# Mutating a Nanobody Against the Repressor AseR

A tyrosine set in a helix, followed along the chain by a glutamine, an arginine and a glutamate, is the landmark of this site on AseR, a helix-turn-helix transcriptional repressor from Bacillales.

Target sequence: MERTGVSAREAVPVLKLFGDRTRLSIALMLYQRECCVCEMVDVLDMSQPAVSQHLRKLRDAKVIVEDRRGQWVYYRLNRKSEFFSLVEHILESISVQETFKQKMDNSKNQNQC

Starting nanobody (VHH): QVQLQESGGGLVQPGSSLRLSCAASGFTSKLIYEHWVRQAPGKGPEWVSSIYVRWGSTNYATSVKGRFSISRDNPSKTLYLQMNSLRPEDSAVYYCAADLPGGRPPGSLEFDYRGQGTQVTVSS

Computed backbone of the complex, before any changes:
């Protein structure tokens, strides 16, 4: 099943969220694999409060979910949302810069948060 | 559904090379990470290598880095593991595995799909 269809009512909030470069970049990281906040801080070269603010917006809109494992919180794309197919197609359509690829590769070799 | 089928295993001498293949069939267009995992008799599974399908980034367990090379032929959707300078401790059943988007962290042993495995035995 390639596509389930997403109504305009469901799509508008997702599109508005992804109009922000930082939130789009976070979603691109999470499309590849789940991540903790410190990985996002490192890859995006941003402060933790700034990253956390964007994560809260994505979570409140049900674009991402949290998974607490002991002391650490991991974030994932919400694959169960009715709009996940739209999120998936948006993210597949975005090319990324070589520096982003390199930072993602380097963070895979580091300890978790 | 996705089906994964490994091939290319065998019995070889230390220092030899082998190339493993993994053919993927079914709804493969959404696979985003592909992996090799191995399991020796009496041991738990060990992650070996991963490749990110979208741009080919690779990663290796320290035990194989410099000797093994993961690659993928995107048109045929065939995953490969080139194993050079094989040692007796590399003897194991080798499995290919794959993930859908938004899945497991690198190095996880939880995968969306896993193959049946192919035996590699390195013995003099």
């Amino acid at each position: 099943m390639e596509r389930t269809g997403v109504s305009a009512r469901e799509a508008v909030p997702v599109l508005k969220l992804f109009g922000d470069r930082t939130r789009l970049s976070i979603a691109l990281m999470l499309y590849q694999r789940e991540c903790c906040v410190c990985e996002m801080v490192d890859v995006l070269d941003m402060s933790q409060p700034a990253v956390s603010q964007h994560l809260r917006k994505l979570r409140d809109a049900k674009v991402i979910v949290e998974d607490r494992r002991g002391q650490w919180v991991y974030y994932r794309l919400n694959r169960k949302s009715e709009f996940f197919s739209l999120v998936e197609h948006i993210l597949e359509s975005i090319s990324v810069q070589e520096t982003f690829k390199q930072k993602m590769d380097n963070s895979k070799n580091q300890n978790q948060c | 559904q996705v089906q994964l089928q490994e091939s290319g295993g065998g019995l070889v001498q230390p220092g030899s090379s082998l190339r493993l293949s993994c053919a993927a069939s079914g709804f493969t267009s959404k696979l985003i990470y592909e992996h090799w995992v191995r399991q020796a008799p009496g041991k738990g599974p060990e992650w070996v290598s991963s490749i990110y399908v979208r741009w080919g980034s690779t990663n290796y367990a320290t035990s194989v880095k410099g000797r093994f090379s993961i690659s993928r032929d995107n048109p045929s959707k065939t995953l490969y593991l080139q194993m050079n300078s094989l040692r007796p401790e590399d003897s194991a059943v080798y499995y290919c595995a794959a993930d859908l988007p938004g899945g497991r962290p690198p190095g996880s042993l939880e995968f969306d799909y896993r193959g049946q495995g192919t035996q590699v035995t390195v013995s003099s």

Every structure here is predicted, and every binding outcome is computed from those structures rather than measured. Residues are numbered sequentially along each chain, not by an antibody scheme. Each round mutates the best design so far, called the parent.

## Round 1: W55F

Problem: In the binder's CDR2, Trp55 rests against the target's Val96 and Lys101. What does W55F do to the interaction?

Solution: It is predicted to loosen it greatly, so the parent stays. No reliable binding pose emerges. Phenylalanine may be too small to cover the surface that tryptophan spans.

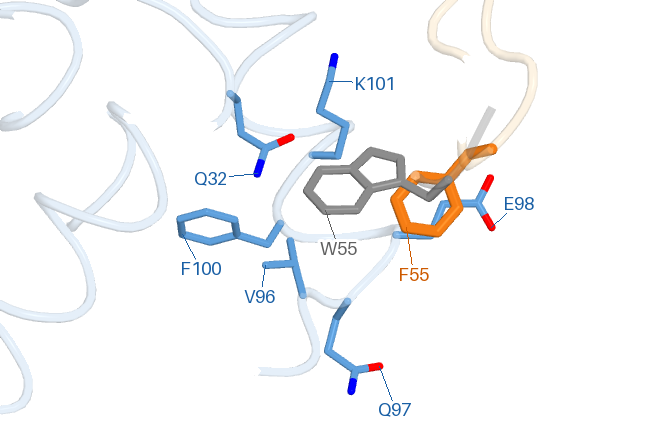
W55F is shown with the old side chain in gray, the new one in orange and target residues, including Val96, Phe100 and Lys101, in blue. Dashes in these pictures mark polar contacts in a single prediction; the description keeps to bonds found in a majority of the models.

## Round 2: S57F

Problem: The binder's Ser57, in CDR2, hydrogen-bonds to target Asp105. How should S57F compare with the parent?

Solution: Binding is expected to be severely impaired, and serine stays. The variant cannot be placed with confidence. A phenyl ring cannot make the hydrogen bond and probably suits an acidic neighbor poorly.

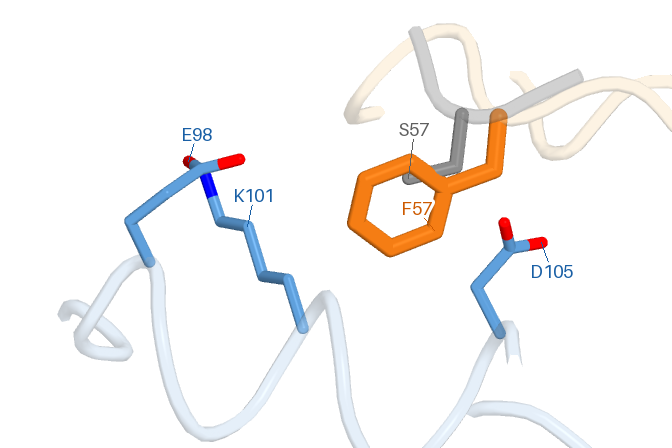
S57F is shown with target Glu98, Lys101 and Asp105.

## Round 3: S57H

Problem: After S57H replaces the same serine, the partner of target Asp105, does the nanobody bind more or less avidly?

Solution: Far less avidly, the prediction suggests, and the mutation is dropped. Again the pose is uncertain. Since histidine can form hydrogen bonds, ring size may be the difficulty it shares with phenylalanine.

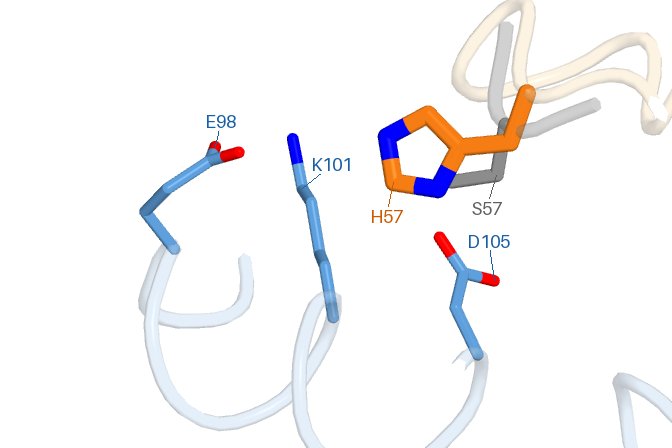
S57H is shown with target Glu98, Lys101 and Asp105.

## Round 4: Y33Q

Problem: The binder's Tyr33, in CDR1, lies against target Gln32 and hydrogen-bonds to it. Is Y33Q tolerated without loss of affinity?

Solution: No, predicted affinity falls, and tyrosine remains. The model finds no dependable pose. Glutamine is polar but lacks the ring, so the missing packing surface may matter.

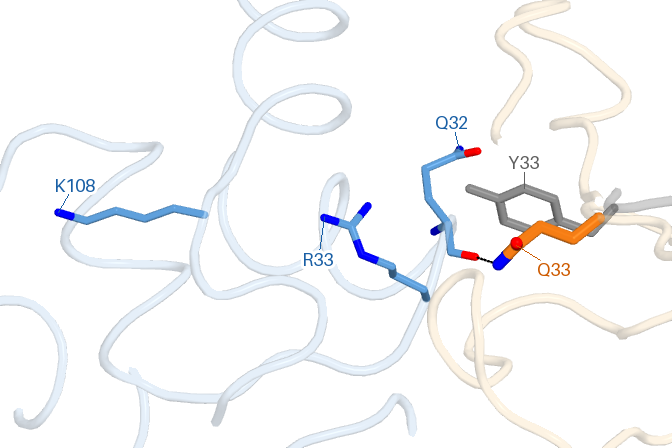
Y33Q is shown with target Gln32, Arg33 and Lys108.

## Round 5: P105A

Problem: In the binder's CDR3, Pro105 touches target Glu34. What does P105A do to the interaction?

Solution: It greatly tightens the modelled interaction, and this variant becomes the parent. The Ala105 backbone hydrogen-bonds to Glu34. Binder Ile32 also gains contact with target Gln32, and the backbone of binder Gly102 bonds to target Arg76. Removing proline's ring frees an amide NH and relaxes the backbone, probably letting the loop settle better.

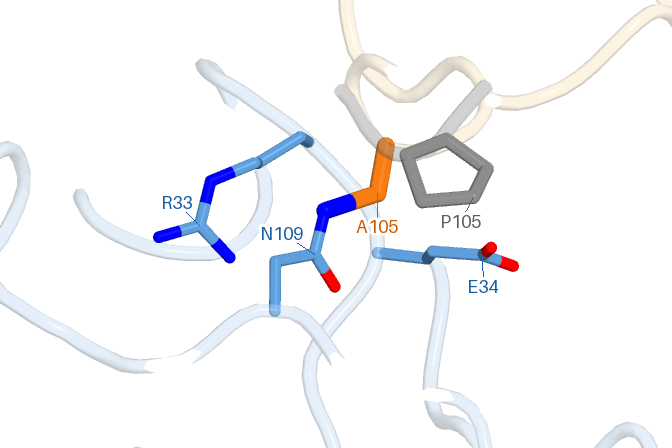
P105A is shown with target Arg33, Glu34 and Asn109.

## Round 6: R104G

Problem: The binder's Arg104, in CDR3, leans on target Glu34 and forms salt bridges with it and Asp67, though the target's like-charged Arg69 and Arg76 are close. What is expected of R104G?

Solution: Predicted binding is badly impaired, so the parent stands. No trustworthy pose is found. Losing the salt bridges plausibly outweighs any relief from repulsion.

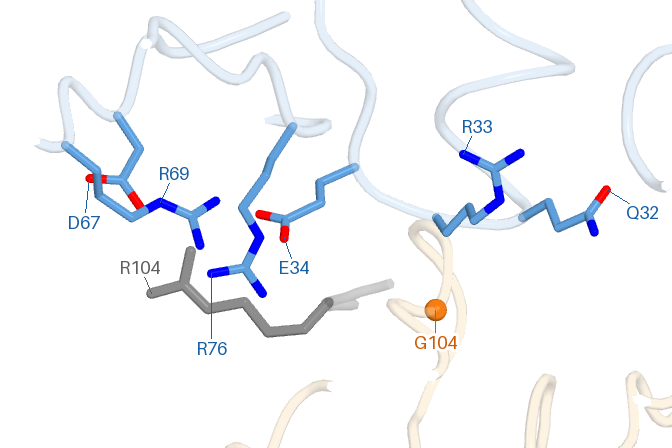
R104G is laid onto the earlier design's pose, with target Glu34, Asp67, Arg69 and Arg76.

## Round 7: Y52Q

Problem: The binder's Tyr52, in CDR2, presses against target Gln32. After Y52Q, is binding more or less avid?

Solution: More avid in the model, and the mutation is carried forward. Gln52 hydrogen-bonds to Gln32, suggesting that this amide prefers a flexible polar partner here. Binder Trp55, Arg104 and Ala105 gain packing against target Gln32, Arg76 and Glu34, respectively. Meanwhile, binder Tyr33 and Arg54 lose their hydrogen bonds to target Gln32 and the Ile94 backbone.

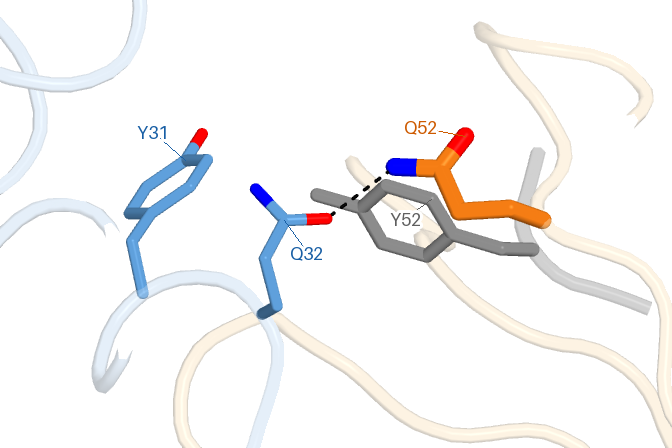
Y52Q is shown with target Tyr31 and Gln32.

## Round 8: G102R

Problem: The backbone of binder Gly102, in CDR3, hydrogen-bonds to the target's Arg76 and Tyr31 backbone. Is G102R tolerated?

Solution: No, computed affinity drops sharply, and glycine is kept. The variant has no convincing pose. A long, positive side chain probably crowds this close backbone approach and may repel nearby target arginines.

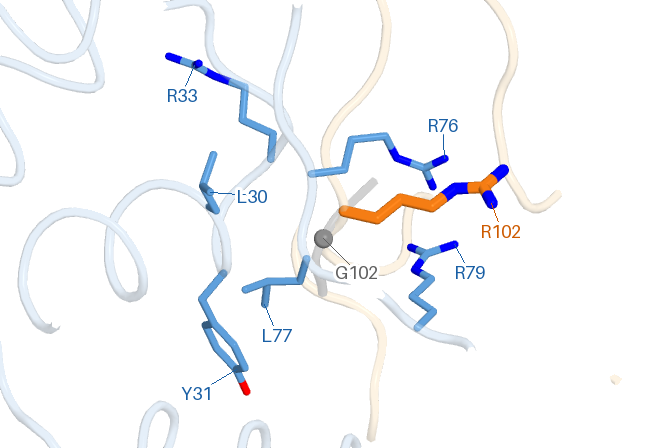
G102R is laid onto the earlier design's pose, with target Tyr31, Arg33, Arg76 and Arg79.

## Round 9: R104G

Problem: Binder Arg104 still bridges to target Glu34 and Asp67, and now also rests on Arg76. What does R104G do in this parent?

Solution: It greatly loosens the predicted interaction and is discarded. Gly104 only grazes the target. Binder Ala105 meets target Arg33 and binder Glu110 pairs with target Arg76, but binder Tyr33 leaves target Gln32, and the backbones of binder Leu100 and Gly102 lose bonds to target Arg79 and Arg76. The new contacts apparently cannot replace arginine's anchoring.

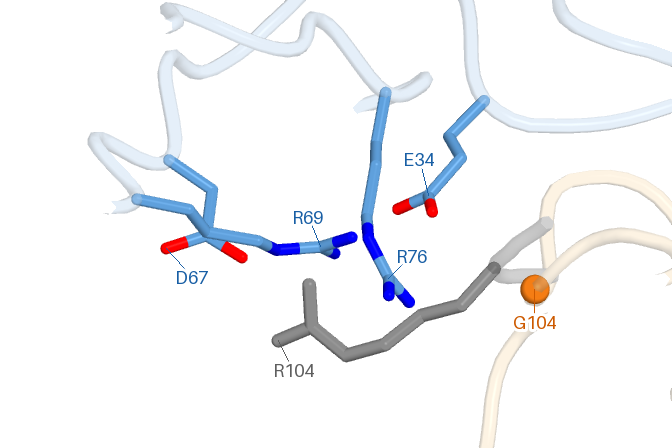
R104G is shown with target Glu34, Asp67, Arg69 and Arg76.

## Round 10: W55Y

Problem: Binder Trp55 now lies across target Gln32, Val96, Phe100 and Lys101. How should W55Y compare?

Solution: Binding is expected to be much weaker, so tryptophan stays. Tyr55 touches and hydrogen-bonds to Lys101 but loses the other partners. As with phenylalanine, a single ring seems too small for this patch.

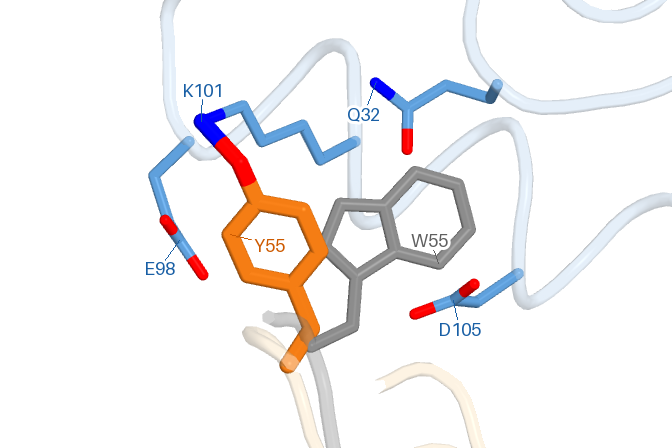
W55Y is shown with the old binder laid onto the new pose, near target Gln32, Lys101 and Asp105.

## Round 11: Y33M

Problem: Binder Tyr33 still sits against target Gln32. After Y33M, does the nanobody bind more or less avidly?

Solution: Less avidly, by prediction, and the parent is retained. Met33 contacts target Arg33 instead, while binder Gln52 switches its hydrogen bond from target Gln32 to Asp105. Taken with Y33Q, this suggests that a rigid ring supports the local arrangement better than a flexible chain.

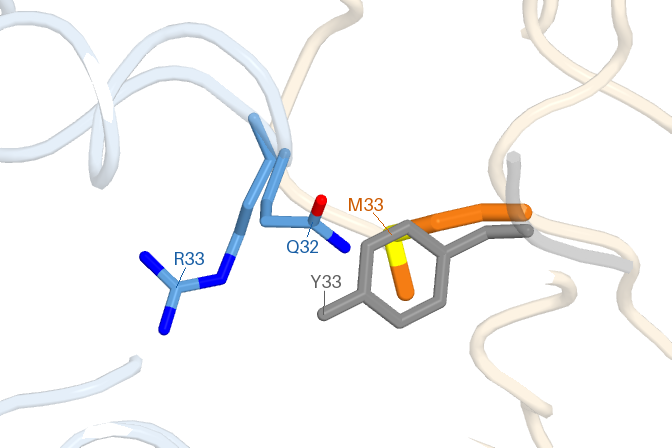
Y33M is shown with target Gln32 and Arg33.

## Round 12: Q52R

Problem: Binder Gln52 hydrogen-bonds to target Gln32. Is Q52R tolerated without loss of affinity?

Solution: Yes, predicted affinity is about the same, though the parent keeps glutamine. Arg52 also bonds to Gln32, so either flexible hydrogen-bond donor seems to serve.

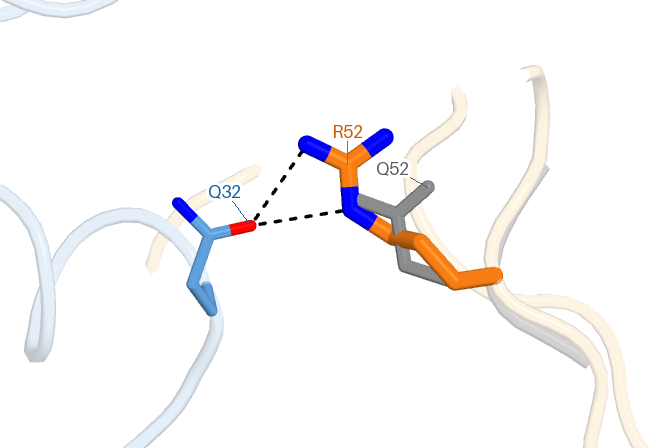
Q52R is shown with target Gln32.

## Round 13: A105G

Problem: Binder Ala105 touches target Glu34 and bonds to it through the backbone. What does A105G do to the interaction?

Solution: It tightens the computed interaction, giving a new parent. Gly105 merely brushes target Arg33, but the backbone of binder Pro106 bonds to target Lys108, and binder Glu110 forms a salt bridge with target Arg76. Binder Tyr33, Leu100 and Arg104 lose their respective contacts with target Gln32, Arg79 and Asp67. From proline to alanine to glycine, growing backbone freedom appears to help the loop fit.

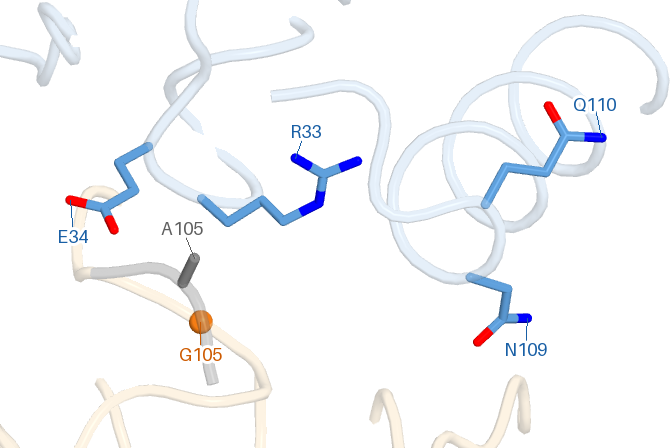
A105G is shown with target Arg33, Glu34, Asn109 and Gln110.

## Round 14: R104G

Problem: Binder Arg104 now rests on target Glu34 and Arg76, near Arg69, and its only salt bridge is to Glu34. What is expected of R104G here?

Solution: Predicted binding is comparable to that of the parent, which stays. Gly104 makes little contact, and binder Gly102 loses its bond to target Arg76. Arginine may matter less because the bridge to target Asp67 is already gone.

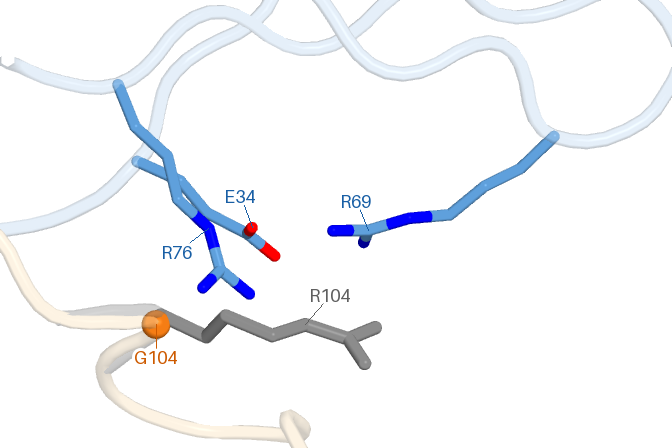
R104G is shown with target Glu34, Arg69 and Arg76.

## Round 15: I32E

Problem: The binder's Ile32, in CDR1, nestles against target Tyr31 and Gln32. After I32E, is binding more or less avid?

Solution: Far less avid in the model, so isoleucine remains. Glu32 keeps only the Gln32 contact, and the pose shifts. Binder Lys30 loses its packing and salt bridge with target Glu88, and binder Trp55 leaves target Met104. Binder Arg104 regains target Asp67 but comes near the positive charge of Arg76. A carboxylate is probably a poor partner for the tyrosine ring.

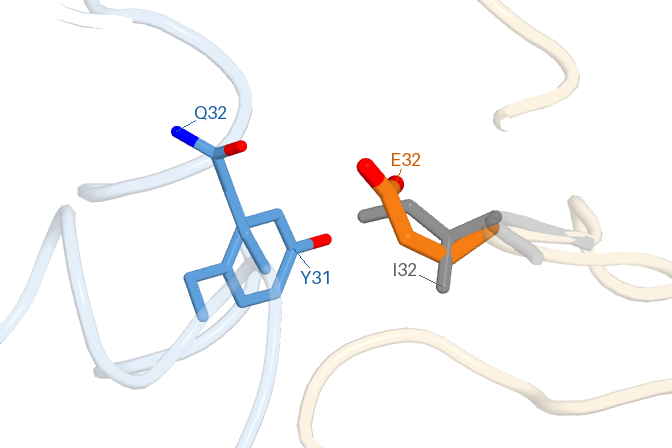
I32E is shown with target Tyr31 and Gln32.

## Round 16: T58H

Problem: The binder's Thr58, in CDR2, has no consistent contact with the target. Is T58H tolerated?

Solution: Yes, computed affinity is essentially unchanged, and the parent is kept. Binder Tyr33 regains contact with target Gln32, but His58 finds no lasting partner, which probably explains the neutral result.

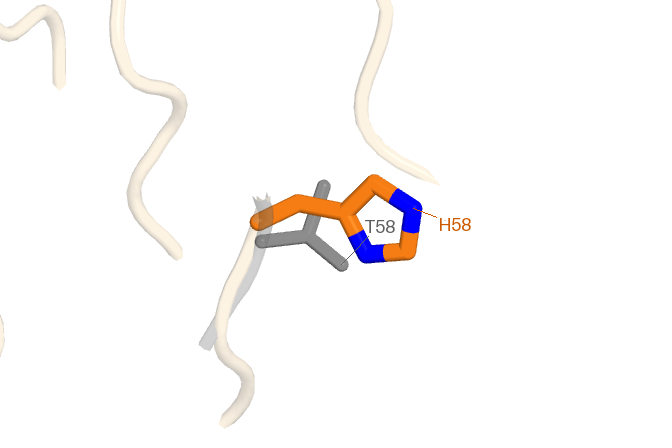
T58H is shown with no target residue close enough to draw.

## The final design

The best design comes from round 13 and is predicted to bind far better than the start. It carries Y52Q+P105G, with position 105 reached by way of alanine.

Final sequence: QVQLQESGGGLVQPGSSLRLSCAASGFTSKLIYEHWVRQAPGKGPEWVSSIQVRWGSTNYATSVKGRFSISRDNPSKTLYLQMNSLRPEDSAVYYCAADLPGGRGPGSLEFDYRGQGTQVTVSS

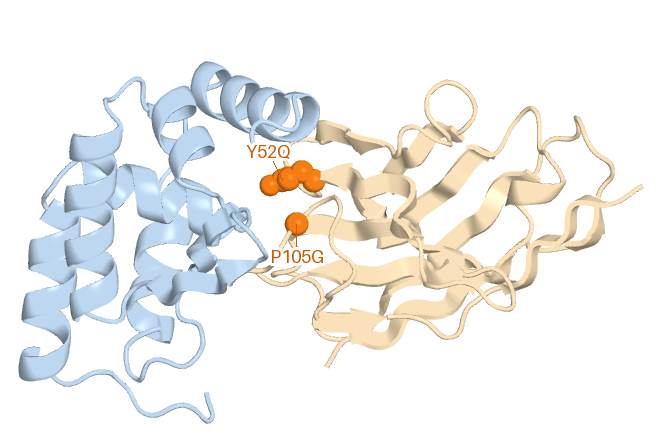
The final complex shows the target in pale blue, the binder in pale orange and the changes Y52Q+P105G as orange spheres.

## What does AseR want from a binder?

The predictions favor a binder built around the target's stretch from Tyr31 to Glu34. In CDR1, they prefer hydrophobic Ile32 against target Tyr31, and an aromatic ring at position 33. In CDR2, they favor a flexible hydrogen-bond donor at 52 for target Gln32, broad tryptophan at 55 for target Phe100, Lys101 and Met104, and small, polar serine at 57 for target Asp105.

In CDR3, they favor glycine at 102 for close backbone bonding and at 105 for flexibility. Binder Glu110 and Asp112 pair with target Arg76 and Arg79 in the final model, although neither is tested by mutation. The value of binder Arg104 depends on its surroundings, and appears high when it reaches target Asp67.

The predictions argue against a negative charge at binder position 32, flexible chains at 33, smaller rings at 55, bulky rings at 57, arginine at 102 and proline at 105.